User: The target is the uncharacterized protein YbaA from Escherichia coli O157:H7: MKYVDGFVVAVPADKKDAYREMAAKAAPLFKEFGALRIVECWASDVPDGKVTDFRMAVKAEENEEVVFSWIEYPSKEVRDAANQKMMSDPRMKEFGESMPFDGKRMIYGGFESIIDE

The starting antibody Fv, numbered sequentially along its heavy (H:) and light (L:) chains, is: VH: QVQLVQSGAEVKKPGSSVKVSCKASGGTFDRYAYSWVRQAPGQGLEYLGEVILHFGTINYNKKFKGRVTITADKSTSTAYMELSSLRSEDTAVYYCARERVQSYNPSEFINYWGQGTMVTVSS VL: DVVMTQSPLSLPVTLGQPASISCRSSQSVNAIVLLLSMNWFQQRPGQSPRRLIYKVFFRDSGVPDRFSGSGSGTDFTLKISRVEAEDVGVYYCMQDLRGQWTFGQGTKLEIK

A model of the two together, with the target as the first chain:
């Protein structure tokens, strides 16, 4: 069963291209260390909720849009090994330098697949 | 220049409370995180909690649950930390620190610290 | 609870020589979170702390380029390429996870 690292991020709308460039440069790094798939999704039809919603979850500002993204691994063991090795790769520094979003408001987690069709 | 100016030294008895202030100059007060850290004599740094008014966010170190209250007043640009039920172990220098929550401009990521407030708890 | 373990706790160094301080986080999280969360602070004698490094690698404004940060897994390193007299003080690593700051014990750097 696949293992997934998930993220929700608030990104300034005028930084969409900067975010895409960052994500495109980062994807080979994750793939090289064993990720199967990296998906970055820009908000398209994200409704407001009364109790909660994607925008509330990350305290998105009026000038920001939500990114929903995830990294798929073949197992938790592969994901843990990948993360163990990545910090010493020079591309992590480049990735950190180009982040056009607020890390304090990012939400994240690791998930086990329970259905994978 | 940004400055964080803290209230003066205090001597308190065990069981009482202390409220330390941290007045900020420069920038938009409510869009910064104001964090509180203490340092007992000869010891390391210990986090107490933080407040960000713009997002309505308050985080506390669980070690101090129920004893620490962190507040802020936008109209005076002042953050506060109150520690109740004081013990001799609470004798420390109390620091406030400020960090911009989000900025794409690198010059706005500057981490500023107040001068510290000595709190002495003795009989 | 997160534990940050620094080594060494006391670091006597000859002027002009390199120094290295390590820090290990007990928290097993993904690399993006580790990248975002790791900081180094300096506290000179009688002064308030100041941030030296954020996001593992990046010097704060006004920090000399003889300071550098790196990581490997959950182990993080602060290096000073050539120690100067003004570098005397205590160095702390700190991990900021969801607004919870955890400091290492501190490393006292002294000139031999």
């Amino acid at each position: 069963m696949k293992y997934v690292d998930g993220f929700v991020v608030a990104v300034p709308a005028d930084k969409k291209d900067a975010y895409r460039e960052m994500a495109a440069k980062a994807a080979p790094l994750f793939k090289e260390f064993g990720a199967l798939r990296i998906v970055e999704c820009w908000a398209s039809d994200v409704p407001d909720g009364k109790v909660t919603d994607f925008r509330m979850a990350v305290k998105a500002e009026e000038n920001e849009e939500v990114v929903f993204s995830w990294i798929e691994y073949p197992s938790k063991e592969v994901r843990d090994a990948a993360n163990q090795k990545m910090m010493s790769d020079p591309r992590m520094k480049e990735f950190g330098e180009s982040m056009p979003f607020d890390g304090k408001r990012m939400i994240y987690g690791g998930f086990e697949s329970i259905i994978d069709e | 220049q940004v400055q964080l100016v803290q209230s003066g030294a205090e001597v308190k008895k065990p069981g009482s409370s202390v409220k330390v202030s941290c007045k900020a100059s420069g920038g938009t007060f409510d869009r910064y995180a104001y964090s509180w850290v203490r340092q007992a004599p000869g010891q390391g740094l210990e986090y107490l909690g933080e407040v960000i008014l713009h997002f309505g966010t308050i985080n506390y170190n669980k070690k101090f649950k129920g004893r620490v209250t962190i507040t802020a007043d936008k109209s005076t640009s002042t953050a506060y930390m109150e520690l109740s039920s004081l013990r001799s172990e609470d004798t420390a220098v109390y620091y406030c620190a400020r960090e911009r929550v989000q900025s794409y401009n690198p010059s706005e990521f500057i981490n500023y610290w107040g001068q510290g407030t000595m709190v002495t708890v003795s009989s | 609870d997160v534990v940050m373990t620094q080594s060494p706790l006391s670091l006597p160094v000859t002027l002009g020589q390199p120094a290295s301080i390590s820090c290990r986080s007990s928290q097993s999280v993904n690399a993006i979170v580790l990248l975002l969360s790791m900081n180094w602070f300096q506290q000179r004698p009688g002064q308030s702390p100041r941030r030296l490094i954020y996001k593992v690698f990046f010097r704060d404004s006004g920090v000399p380029d003889r300071f550098s940060g790196s990581g490997s897994g959950t182990d993080f390193t602060l290096k000073i390429s050539r120690v100067e007299a003004e570098d005397v003080g205590v160095y702390y690593c700190m991990q900021d996870l969801r607004g919870q700051w955890t400091f290492g014990q501190g490393t006292k750097l002294e000139i031999k």

Advisor: Every structure described here, and every gain, loss or lack of change in affinity, is computed rather than measured.

User: What does H:Q102L do?

Advisor: H:Q102L is expected to leave affinity about the same. In CDR-H3, H:Gln102 only grazes target Asp102 and Arg105, whereas leucine rests against target Glu61 and makes a backbone hydrogen bond to Asp102. Lost light-chain packing may offset that gain. The starting design remains the running best.

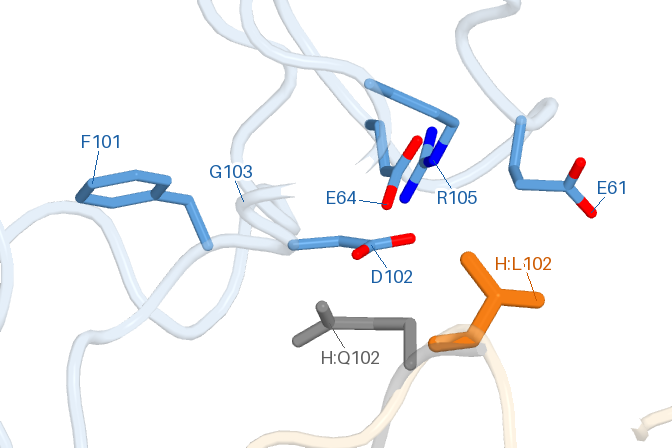
H:Q102L near target Glu61, Asp102 and Arg105, with the old side chain gray, the new one orange and target residues blue. Only one of the repeated predictions is pictured each time, with dashes for its possible hydrogen bonds; the text goes by what most predictions agree on, which may be fewer bonds.

User: What about H:T57V?

Advisor: H:T57V is expected to enhance affinity slightly, and becomes the running best. In CDR-H2, threonine hardly reaches target Lys59, while valine packs against it. Swapping a hydroxyl for a methyl probably suits the lysine's hydrocarbon stem. H:Gln102 also gains a hydrogen bond to target Glu64.

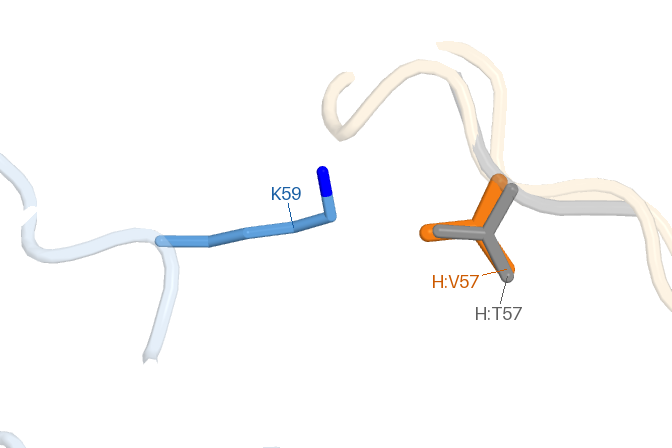
H:T57V beside target Lys59.

User: And H:Q102L on this background?

Advisor: Little change in affinity is predicted for H:Q102L, so it is set aside. Leucine trades the hydrogen bond to target Glu64 for packing on Glu61 and a backbone hydrogen bond to Asp102, while H:Arg31 loses its salt bridge to target Glu61. The exchange appears roughly even.

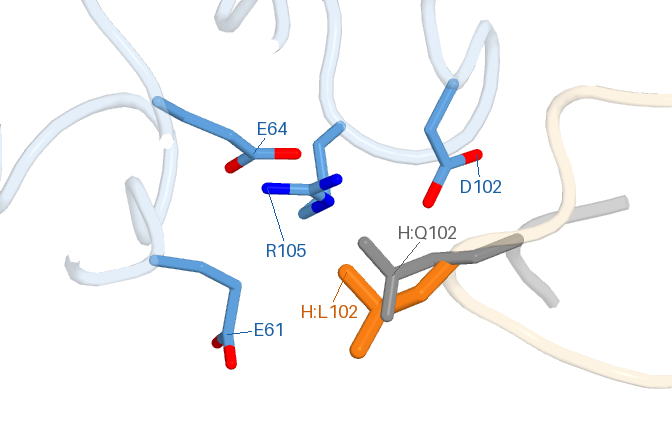
H:Q102L with target Glu61, Glu64, Asp102 and Arg105.

User: How does L:N30H fare?

Advisor: L:N30H is expected to reduce affinity sharply. In CDR-L1, asparagine lies against target Phe7; histidine instead hydrogen-bonds to Asp5 and Arg79 and touches Tyr108. These bonds may not repay the cost of burying polar groups, and the heavy chain loses polar links to target Glu61 and Glu64.

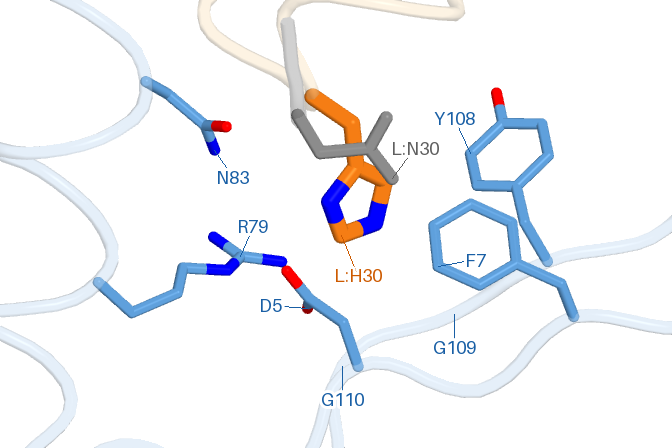
L:N30H among target Asp5, Phe7, Arg79 and Tyr108.

User: What happens with H:Q102L + L:L34M + L:D60L?

Advisor: H:Q102L + L:L34M + L:D60L is expected to enhance affinity, and all three mutations join the running best. H:Leu102 gives up the bond to target Glu64 and packs against Glu61 and Arg105. L:Met34 touches target Met87 as leucine did, and neither L:Asp60 nor L:Leu60 makes a lasting target contact. H:Q102L alone is neutral, suggesting that the light-chain changes matter, but no single mutation can be credited.

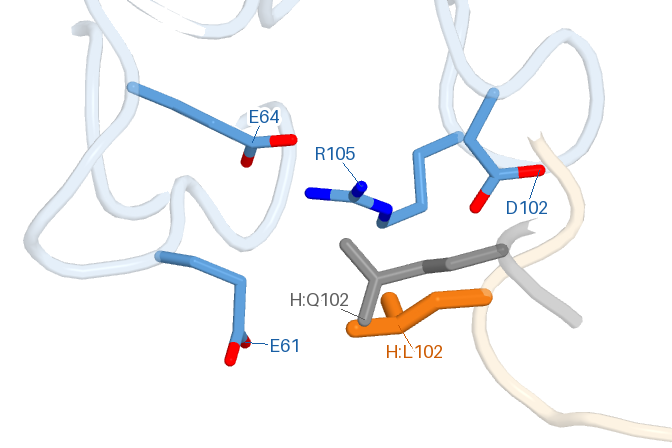
H:Q102L near target Glu61, Glu64 and Arg105.

User: What does L:N30H do now?

Advisor: Again, L:N30H is expected to reduce affinity greatly. Histidine keeps the contact with target Phe7, adds Phe30 and Asn83, and hydrogen-bonds to Asp5. Nearby, L:Ile32 loses target Phe7 and Phe95, so local gains come with losses along the loop.

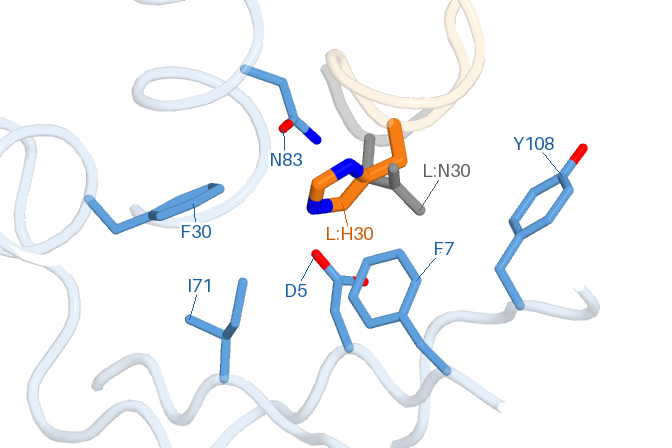
L:N30H with target Asp5, Phe7, Phe30 and Asn83.

User: How about H:S103G + L:L35M + L:V56A?

Advisor: Reduced affinity is predicted for H:S103G + L:L35M + L:V56A. H:Gly103 lacks serine's hydrogen bond to target Lys104. L:Met35 adds target Met87 and Met99 to leucine's Met92 and Gly96, while L:Ala56, like valine, only brushes Met87. Glycine may loosen CDR-H3, where H:Tyr104 loses its bond to target Glu64, but the three effects cannot be separated.

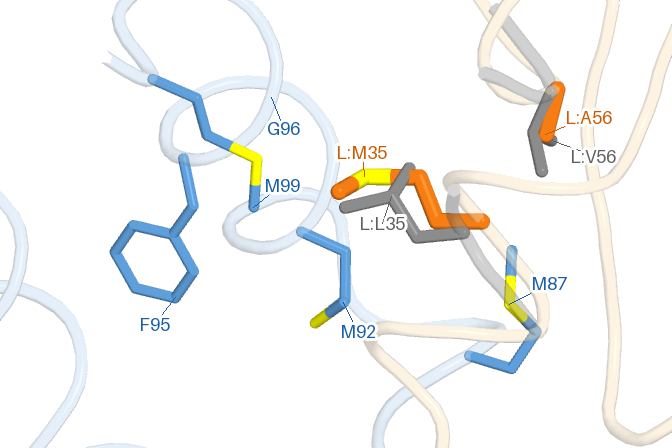
L:L35M + L:V56A near target Met87, Met92, Gly96 and Met99.

User: And H:S103E?

Advisor: With H:S103E, predicted affinity holds about steady, and the running best stands. Glutamate loses the hydrogen bond to target Lys104 and merely skims Phe101 and Asp102. A salt bridge gained between H:Glu50 and target Lys104 may compensate.

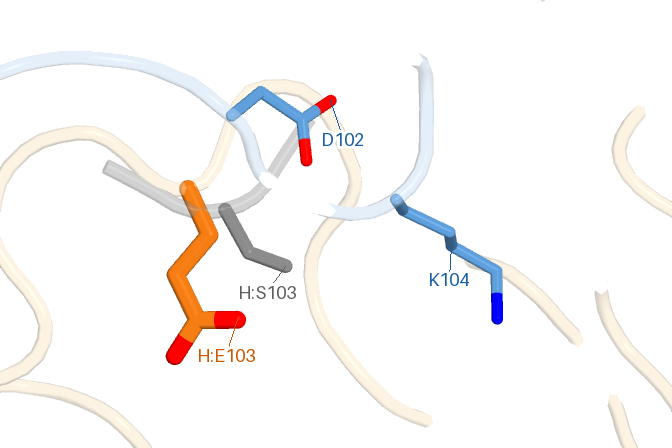
H:S103E beside target Asp102 and Lys104.

User: What about H:S103R?

Advisor: H:S103R is expected to enhance affinity slightly, making this mutant the running best. Arginine loses serine's hydrogen bond and puts a positive charge near target Lys104, so its own contacts do not explain the gain. The benefit may be indirect: H:Glu50 pairs with that lysine, and L:Val56 settles against target Met87.

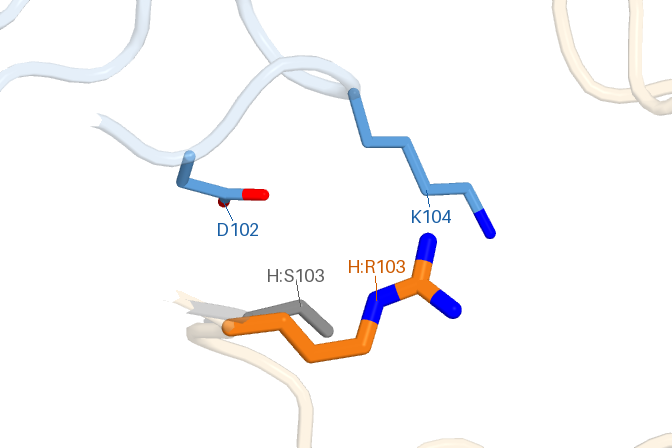
H:S103R beside target Asp102 and Lys104.

User: What comes of L:F57E?

Advisor: L:F57E is expected to reduce affinity. In CDR-L2, phenylalanine lies against target Met92 and Lys93. Glutamate keeps Lys93 and forms a salt bridge with it, but loses Met92. The charge pair seems a poor substitute for the ring's nonpolar packing.

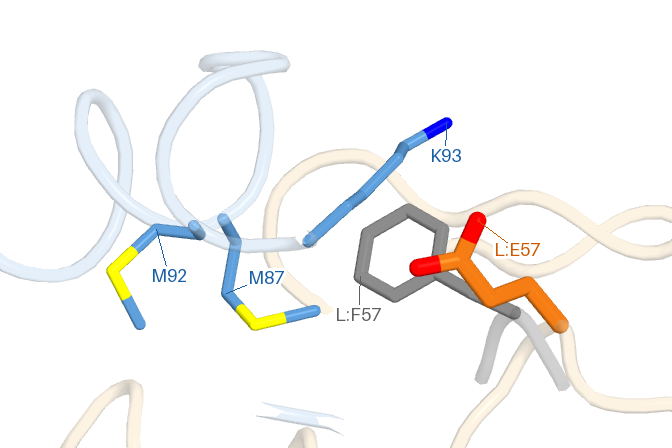
L:F57E with target Met87, Met92 and Lys93.

User: And L:V33W?

Advisor: Predicted affinity falls with L:V33W. Valine touches target Tyr108; tryptophan also hydrogen-bonds to it and reaches Met106. However, L:Ala31 loses packing on target Asn83, and L:Ile32 on Phe7 and Phe95, suggesting that the bulky ring displaces its neighbors.

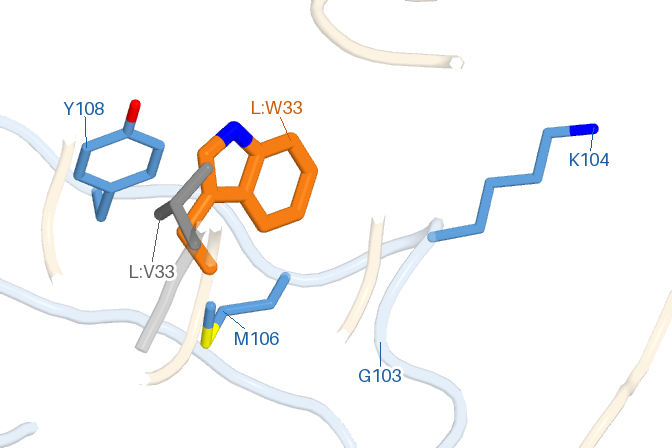
L:V33W near target Met106 and Tyr108.

User: How does L:N30H + L:I32W + L:R98Q compare?

Advisor: L:N30H + L:I32W + L:R98Q is expected to leave affinity essentially unchanged, and is not kept. L:His30 adds target Asp5 and Phe30 to Phe7. L:Trp32 retains isoleucine's contacts with target Phe7, Phe30 and Phe95, exchanging Met106 for Ala26, Met92 and Met99. In CDR-L3, L:Gln98 rests on target Tyr108, which arginine only grazed. Packing lost elsewhere may cancel these additions.

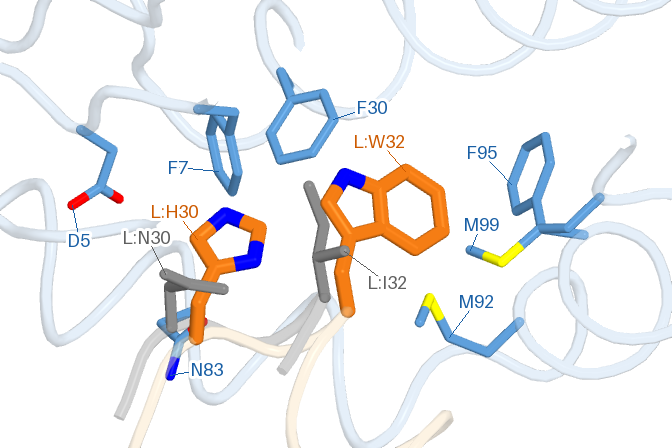
L:N30H + L:I32W among target Asp5, Phe7, Phe30 and Phe95.

User: And L:N30H alone on the present running best?

Advisor: This time L:N30H has little effect on predicted affinity, and asparagine stays. Histidine keeps target Phe7 and adds Tyr108, without the Asp5 hydrogen bond seen in both large drops. That placement may be less costly. L:Ile32 loses target Phe7 here too, so that loss alone cannot explain the earlier results.

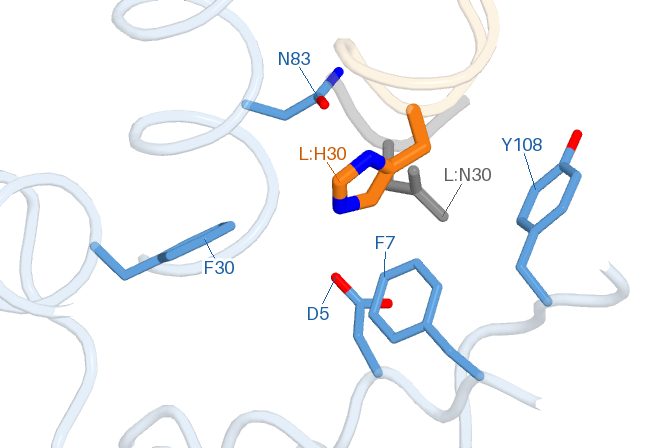
L:N30H with target Asp5, Phe7 and Tyr108.

User: What does H:N105Y do?

Advisor: No appreciable change in affinity is expected from H:N105Y, so it is not carried forward. The CDR-H3 asparagine has no stable target partner, whereas tyrosine packs against and hydrogen-bonds to target Lys15. Framework L:Gly73 loses its backbone bond to target Gln84, perhaps balancing the gain.

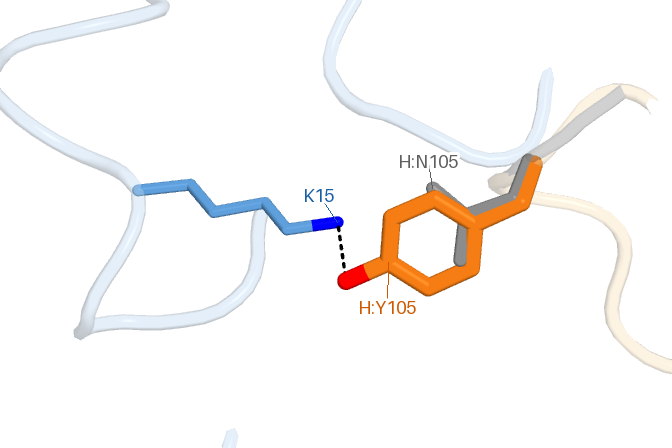
H:N105Y beside target Lys15.

User: Which design is best overall?

Advisor: The mutant carrying H:T57V + H:Q102L + H:S103R + L:L34M + L:D60L, a combination expected to enhance affinity greatly over the start, with a confidently modelled interface. Its sequence is: VH: QVQLVQSGAEVKKPGSSVKVSCKASGGTFDRYAYSWVRQAPGQGLEYLGEVILHFGVINYNKKFKGRVTITADKSTSTAYMELSSLRSEDTAVYYCARERVLRYNPSEFINYWGQGTMVTVSS VL: DVVMTQSPLSLPVTLGQPASISCRSSQSVNAIVMLLSMNWFQQRPGQSPRRLIYKVFFRLSGVPDRFSGSGSGTDFTLKISRVEAEDVGVYYCMQDLRGQWTFGQGTKLEIK

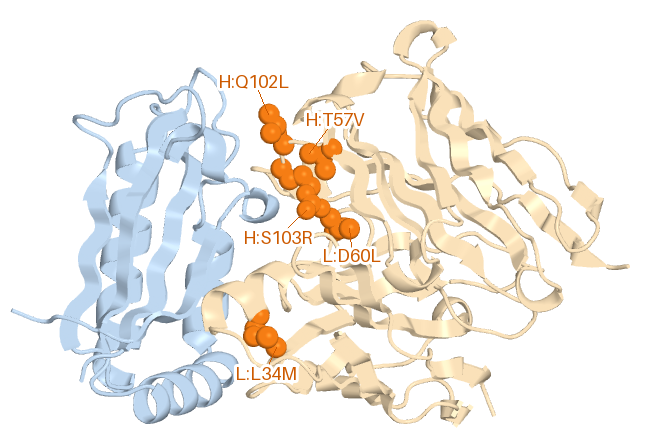
The final complex, with the target pale blue, the binder pale orange and side chains that differ from the start as orange spheres.

User: What does this target want from a binder?

Advisor: The predictions favor nonpolar light-chain side chains against the target's aromatic and methionine-rich surface: L:Ile32 on Phe7, Phe30 and Phe95, compact L:Val33 on Tyr108, L:Leu35 and aromatic L:Phe57 on Met92, and L:Leu36 on Met99 and Met106.

The heavy chain meets more charged target residues. There, the favored design pairs acidic H:Glu50 with Lys104, places H:His54 and H:Leu102 against Glu61, and hydrogen-bonds H:Tyr104 to Glu64 and Arg105. H:Val57 and H:Arg103 each bring a slight predicted gain, while H:Leu102, L:Met34 and L:Leu60 are supported only as a group.

The predictions disfavor bulky L:Trp33, charged L:Glu57 and the H:S103G + L:L35M + L:V56A combination, and L:His30 is neutral at best. They favor preserving the existing nonpolar packing over adding a hydrogen bond or salt bridge at its expense.